# Designing a minibinder for a DUF7718 domain-containing protein

The target is a bacterial DUF7718 domain-containing protein, possibly represented here by just one domain.

Target sequence: MRKKKRKQKSRVNSDKRLTQYNLSTNNRITYVYEHLPNKNTTEIICVSLDIKIIDDWVTIIYYDSHHSGILHRHTRIAYNDDADIVDYDRVKRKGTWNKLLHWAIEDIKNNYLWYKRKFLRLNKPLLKDIEVEEY

Starting binder sequence: SEEIEDEADDLMQELLEKFQKLIKITKGGKYAKIVKKLYKQFKKLMAKSMDIEADEDEPDADEELEKIAKKLKKILDIVKDLLKKVKQ

Predicted complex (target, then binder):
């Protein structure tokens, strides 16, 4: 005869990994993901591209799945505002979270100048005379 | 094509600048809700334009960008009219 058990909350043990490095002098990638012991990536918290504007690192693109369970990309609209646009269409990919993490990292590593140039083009009036180095 | 992409980018650049001014001026006023709705429409069009521009080899890319540019022009006209109203 089965014992009736009350539902217990248990803490899932996971390890958060953070990696950050410069793609070039003024451009860097950051990624944060959850990893269970002896397991692959279980969740993508953030994979971001930051560009340096004056003395600040500004995130212009980031990928996450943390809140939705679906990998999606956020694109910053304005230099001086945290508002973004969310895009699922370019990131609807099949695979494990580890494969999706790798894909997001490679997308940024391979395409960051295109993302940066588009951002700076659209923000030219807001940036006015601020010099932003490409590399 | 590069020509229609540049047109869409120019429209988005101008709209981004004008929305920055318009949102600040209309904050807390009677136009605040309309400006918020227009900005939301602009963000959706911006996202679509950037997706199309990233894959410019798609066969319908120019036609879709032209449709987006027409919608951006309509929003720009409304934003210009609102800026005139709130500055005078």

All structures and binding outcomes described here are computed estimates, and none has been measured.

## Binder positions near the target's W114, P125 and loops

The first mutant carries A54D, and its predicted interaction with the target suffers badly. In the starting design, A54 on the binder's helix 2 packs against the target's W114. Aspartate only grazes W114 and the target's R73. A carboxylate is costly to shield from water and probably suits this aromatic surface less than a methyl group does. The starting design is retained.

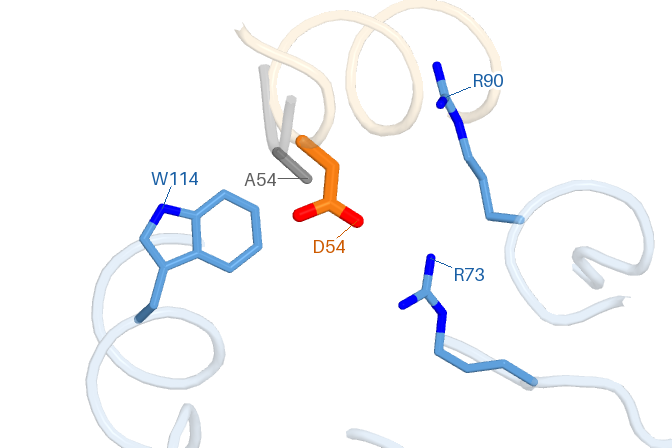
A54D near the target's R73, R90 and W114, with the old side chain in gray, the new one in orange and target residues in blue. Dashes in these pictures mark polar contacts in a single prediction; only those that persist from model to model count as bonds in the text.

Under E17P, the predicted affinity moves upward. E17, on the binder's helix 1, lies against the target's P125, whereas proline just brushes P125 and L126. Nearby, the binder's L16 gains contact with the target's I77, and its Q20 forms a hydrogen bond to the target's D81. Removing a long, charged side chain from this nonpolar patch may let the helix settle more comfortably. This mutant becomes the best design so far.

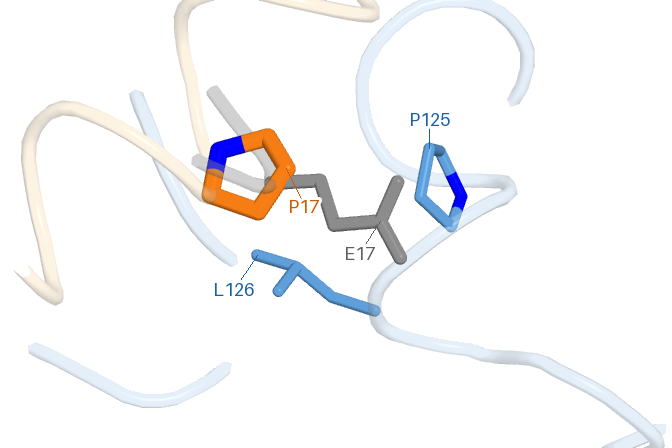
E17P beside the target's P125 and L126.

Once Q13P is introduced, the modelled interaction persists essentially unaltered. Q13, on helix 1, hydrogen-bonds to the backbone of the target's R121 and packs against L122 and P125. Proline keeps the packing but cannot make the bond. Around the target's L122, the binder's L16 and M46 gain contact while M12 loses it, so gains and losses may roughly cancel. The mutation is not kept.

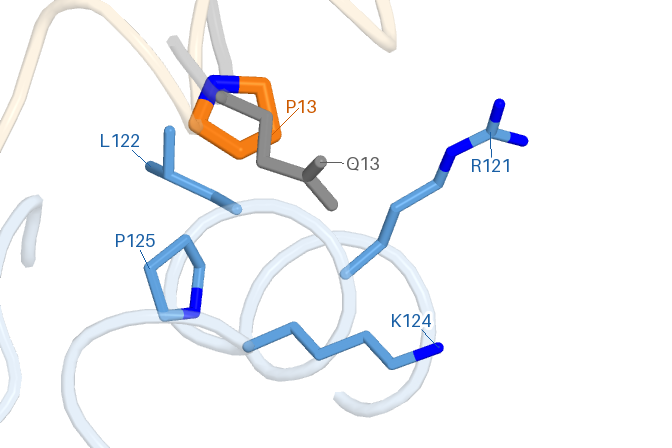
Q13P among the target's R121, L122, K124 and P125.

Relative to the best design so far, Q20M and K43R together make the predicted interaction weaker. On helix 1, methionine gives up the hydrogen bonds from Q20 to the target's N80 and D81 and rests on L126 instead. On helix 2, arginine preserves the packing of K43 against the target's I77 and adds a salt bridge to D84. The lost hydrogen bonds could outweigh that gain, but the two effects cannot be separated. Both mutations are discarded.

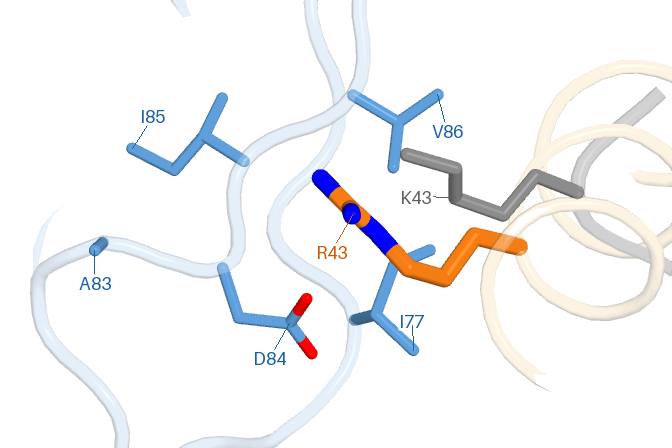
K43R near the target's I77, D84, I85 and V86.

The next mutant revisits A54D, now alongside P17, and the predicted affinity is greatly reduced. This time aspartate keeps the contact that alanine makes with the target's W114 and also forms a salt bridge to R73. The contacts alone do not explain the loss, although the cost of partly burying a charge might. Alanine stays.

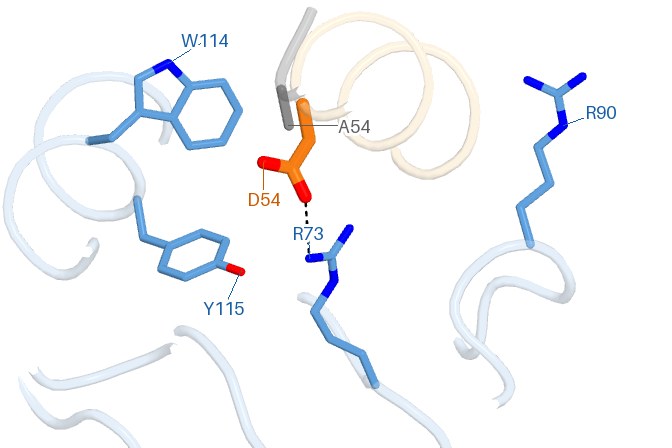
A54D with the target's R73, R90, W114 and Y115.

The P17K mutant is expected to bind the target much worse. Lysine packs against the target's P125, which proline only skims, while the binder's D6 loses its salt bridge to the target's R121. Both glutamate and lysine fare worse than proline here, suggesting that a long side chain of either charge is unwelcome. P17 remains.

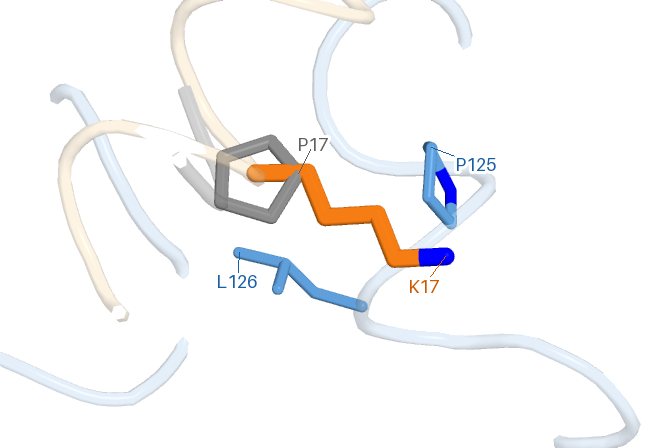
P17K beside the target's P125 and L126.

## The target's helical surface around K118 and R121

With D9N and D10V together, the computed interaction suffers heavily. These helix 1 aspartates form salt bridges to the target, D9 with K118 and D10 with R121. Asparagine retains only a hydrogen bond to K118, and valine makes no lasting contact. The binder's D6 also lets go of R121. Removing negative charge opposite this basic patch is the likely cause, though each mutation's share is unknown. Neither is kept.

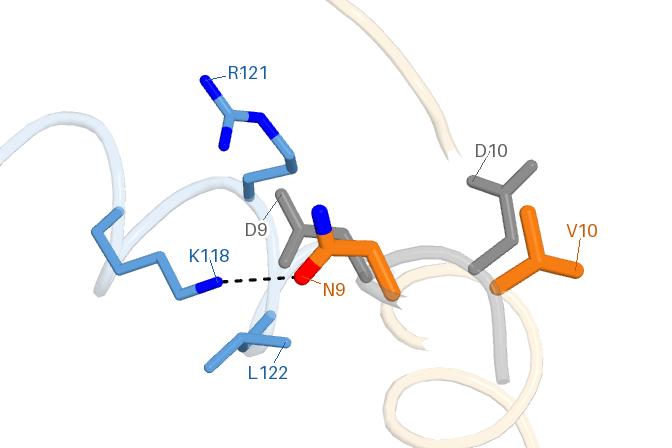
D9N and D10V opposite the target's K118, R121 and L122.

Under Q13F, the predicted affinity moves sharply downward. Glutamine fits against the target's L122 and P125 while bonding to the R121 backbone, but the phenylalanine mutant cannot be placed reliably on the target. Since proline is tolerated without that hydrogen bond, the bulk of the aromatic ring is the more plausible problem. Q13 stays.

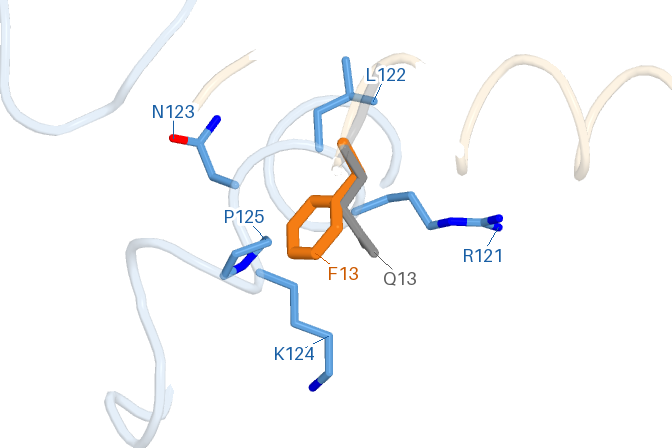
Q13F laid onto the earlier design's pose, near the target's R121, L122, N123 and P125.

Once Q13P and M50N are introduced together, the modelled interaction weakens greatly. Proline again keeps the packing on the target's L122 and P125 and loses the bond to R121, and the binder's D6 also parts from R121. On helix 2, M50 packs against the target's T75 and K118, whereas the shorter, polar asparagine offers only a hydrogen bond to K118. Because Q13P alone changes little, suspicion falls on the lost packing at position 50, or on the combination. The pair is dropped.

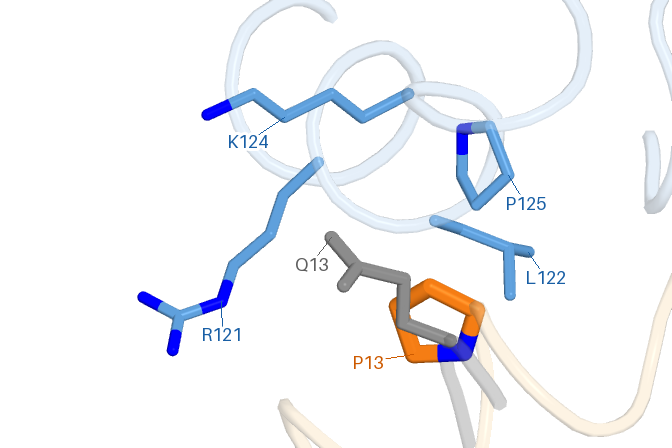
Q13P with the target's R121, L122, K124 and P125.

Relative to the best design so far, D9Q with A54D makes the predicted interaction far weaker. No dependable pose emerges, so the new contacts are unknown. Glutamine lacks the charge that pairs D9 with the target's K118, and aspartate replaces the alanine that rests on W114. A54D causes a large drop by itself, so this mutant says little about D9Q. Neither mutation goes forward.

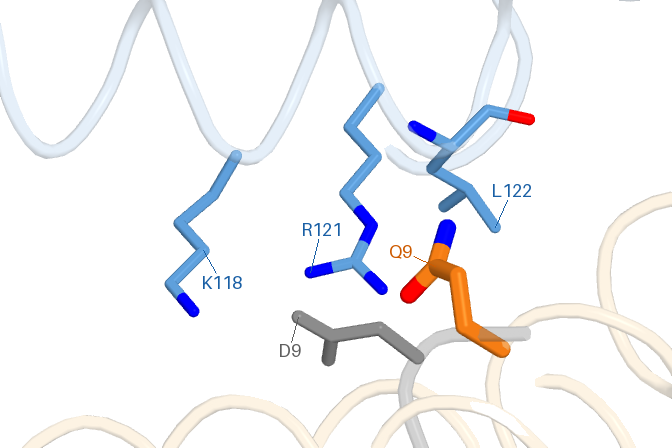
D9Q near the target's K118, R121 and L122.

## The middle of binder helix 2 and the face of helix 1

After M46V and M50W, the predicted affinity for the target is improved. Both positions lie on helix 2. Valine maintains the contact of M46 with the target's I77. Tryptophan keeps the packing of M50 on T75 and K118 and extends to F119 and L122, spanning a target strand and helix. On helix 1, the binder's D9 gains a salt bridge to R121, and L16 shifts from I77 toward L122.

The broad indole ring plausibly covers more nonpolar surface, and the smaller valine may leave it room, but neither mutation is tested alone. Both join P17 in the best design so far.

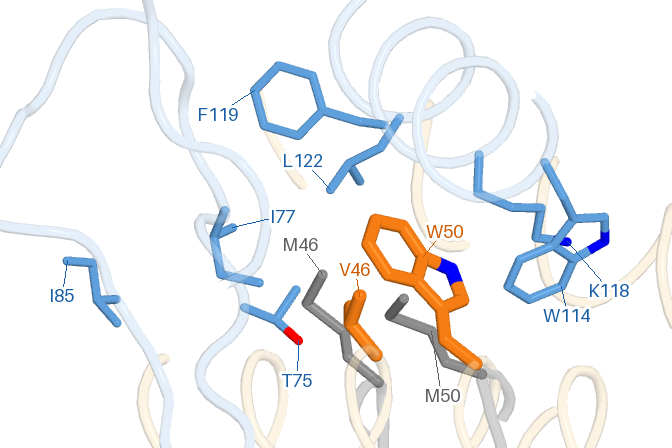
M46V and M50W among the target's T75, I77, K118, F119 and L122.

The P17A mutant is predicted to bind the target about as well. Alanine rests on the target's P125, as proline now does. This suggests that the position calls for a compact, uncharged side chain, with no special need for the proline ring. P17 is retained.

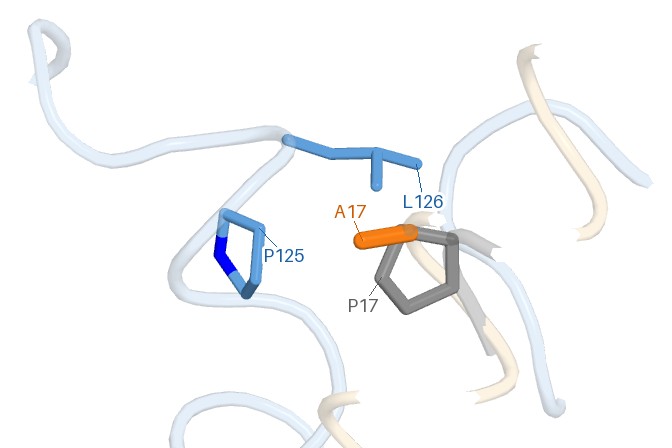
P17A beside the target's P125 and L126.

With D9N alone, the computed interaction suffers. D9 now forms salt bridges to the target's K118 and R121, and asparagine keeps only the packing against R121. A new salt bridge between the binder's D51 and the target's R90 does not make up the difference. Aspartate and asparagine are nearly the same size, so this comparison points to the value of the negative charge. D9 stays.

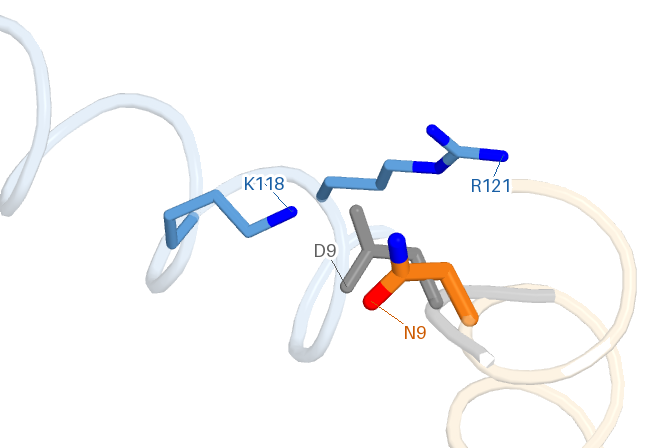
D9N opposite the target's K118 and R121.

## The target's R73 and Y88 surface and its neighbouring helical face

Under A47Y, the predicted affinity hardly moves. A47, on helix 2, touches the target's Y88. Tyrosine reaches further, packing on R73, T75 and V86 as well and hydrogen-bonding to the R73 backbone. There is evidently room for a large residue in the model, but the added contacts do not explain the flat result. The best design so far keeps alanine.

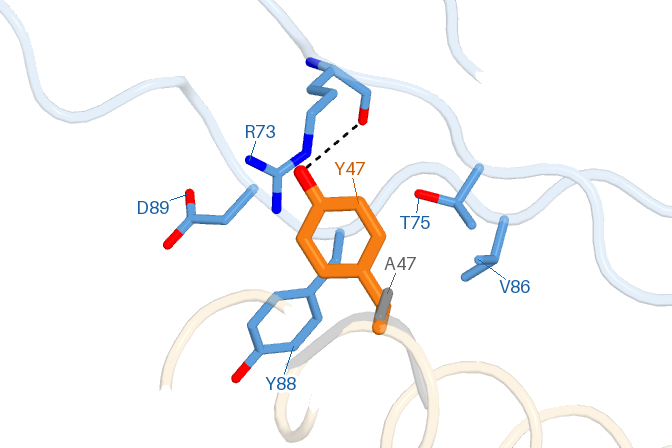
A47Y against the target's R73, T75, V86 and Y88.

Once L16F and W50Q are introduced, the modelled interaction weakens severely, and no convincing pose remains. Before the change, L16 on helix 1 nestles among the target's A78, L122, N123 and L126, while W50 covers T75, K118, F119 and L122. Phenylalanine may crowd the first site, and glutamine may leave the second poorly filled. Either could be responsible, and both are rejected.

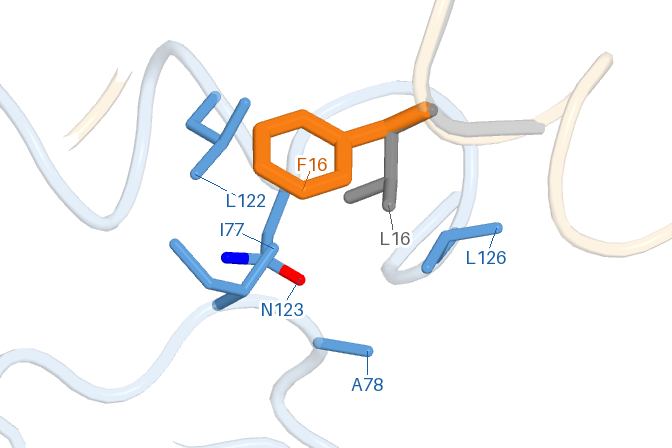
L16F laid onto the earlier design's pose, near the target's I77, A78, L122, N123 and L126.

Relative to the best design so far, A47V with W50E makes the predicted interaction weaker. Valine keeps the contact with the target's Y88 and adds V86. Glutamate abandons the packing of tryptophan on K118, F119 and L122. It instead forms a salt bridge to R73 and a hydrogen bond to T75, and lies against W114 and Y115. These contacts probably replace the large nonpolar ring only in part, although a contribution from valine cannot be excluded. The pair is set aside.

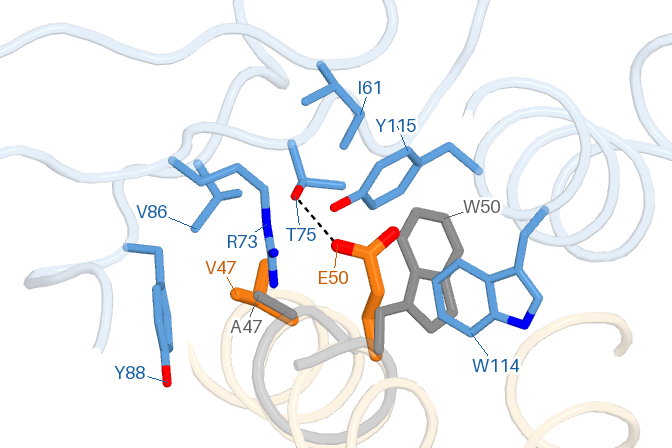
A47V and W50E with the target's R73, T75, V86, Y88, W114 and Y115.

After D51T, the predicted affinity is essentially unchanged. D51, on helix 2, forms a salt bridge to the target's R73 and touches Y88. Threonine retains only a hydrogen bond to R73, so a neutral polar partner appears sufficient here. With no clear gain, D51 is kept.

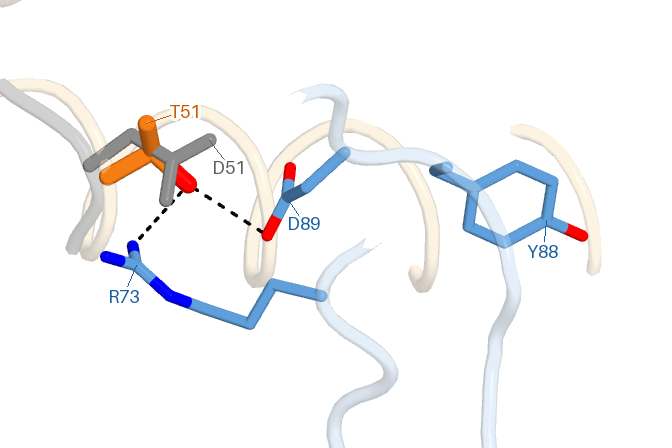
D51T near the target's R73, Y88 and D89.

The D6Q mutant is expected to bind the target about as well. On helix 1, the salt bridge from D6 to the target's R121 becomes a hydrogen bond. The binder's D9 and D10 also pair with R121, which may make the charge at position 6 dispensable. The mutation is not adopted.

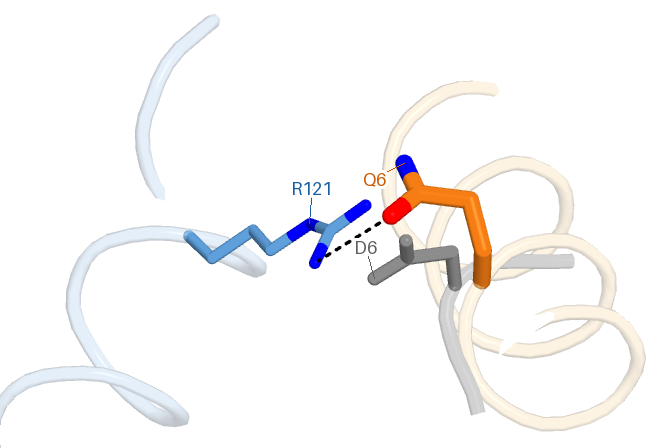
D6Q beside the target's R121.

## What the target wants from a binder

The best design overall carries E17P, M46V and M50W. It is predicted to bind far better than the starting design, and its interface is modelled with confidence.

Final binder sequence: SEEIEDEADDLMQELLPKFQKLIKITKGGKYAKIVKKLYKQFKKLVAKSWDIEADEDEPDADEELEKIAKKLKKILDIVKDLLKKVKQ

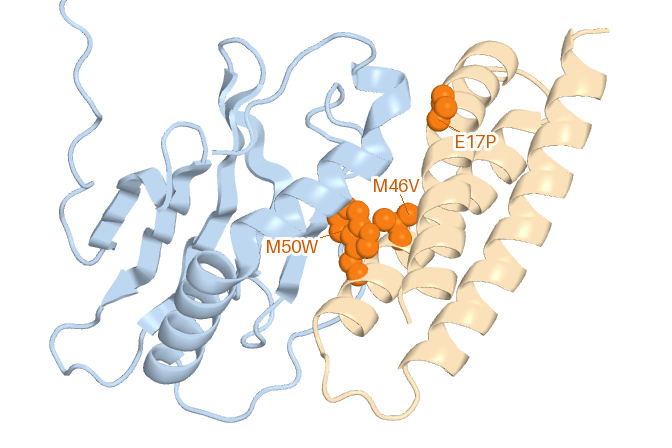
The whole final complex, with the target in pale blue, the binder in pale orange and the side chains that differ from the start as orange spheres.

The predictions favor a nonpolar center supplied by both binder helices. W50 spans the target's T75, K118, F119 and L122, V46 meets I77, and L16 sits among A78, L122, N123 and L126. Every mutant with a polar residue at position 50 is predicted to bind worse, though each also carries a second mutation.

Next to this center, the predictions favor negative charge facing the target's K118 and R121, most clearly at binder position 9. D10 and E53 also pair with this patch, but their individual value is untested. Neutral polar residues can stand in for D6 or D51. Q20 and K43, which reach the target's loops, are worth retaining on the evidence of their joint replacement.

Along the target's P125, the predictions favor proline or alanine at binder position 17 and glutamine or proline at position 13. Against W114, they favor alanine at position 54. The choices to avoid are long, charged side chains at 17, a bulky aromatic ring at 13 and aspartate at 54. As A47Y and A54D show, an extra contact, even a salt bridge, need not improve predicted binding.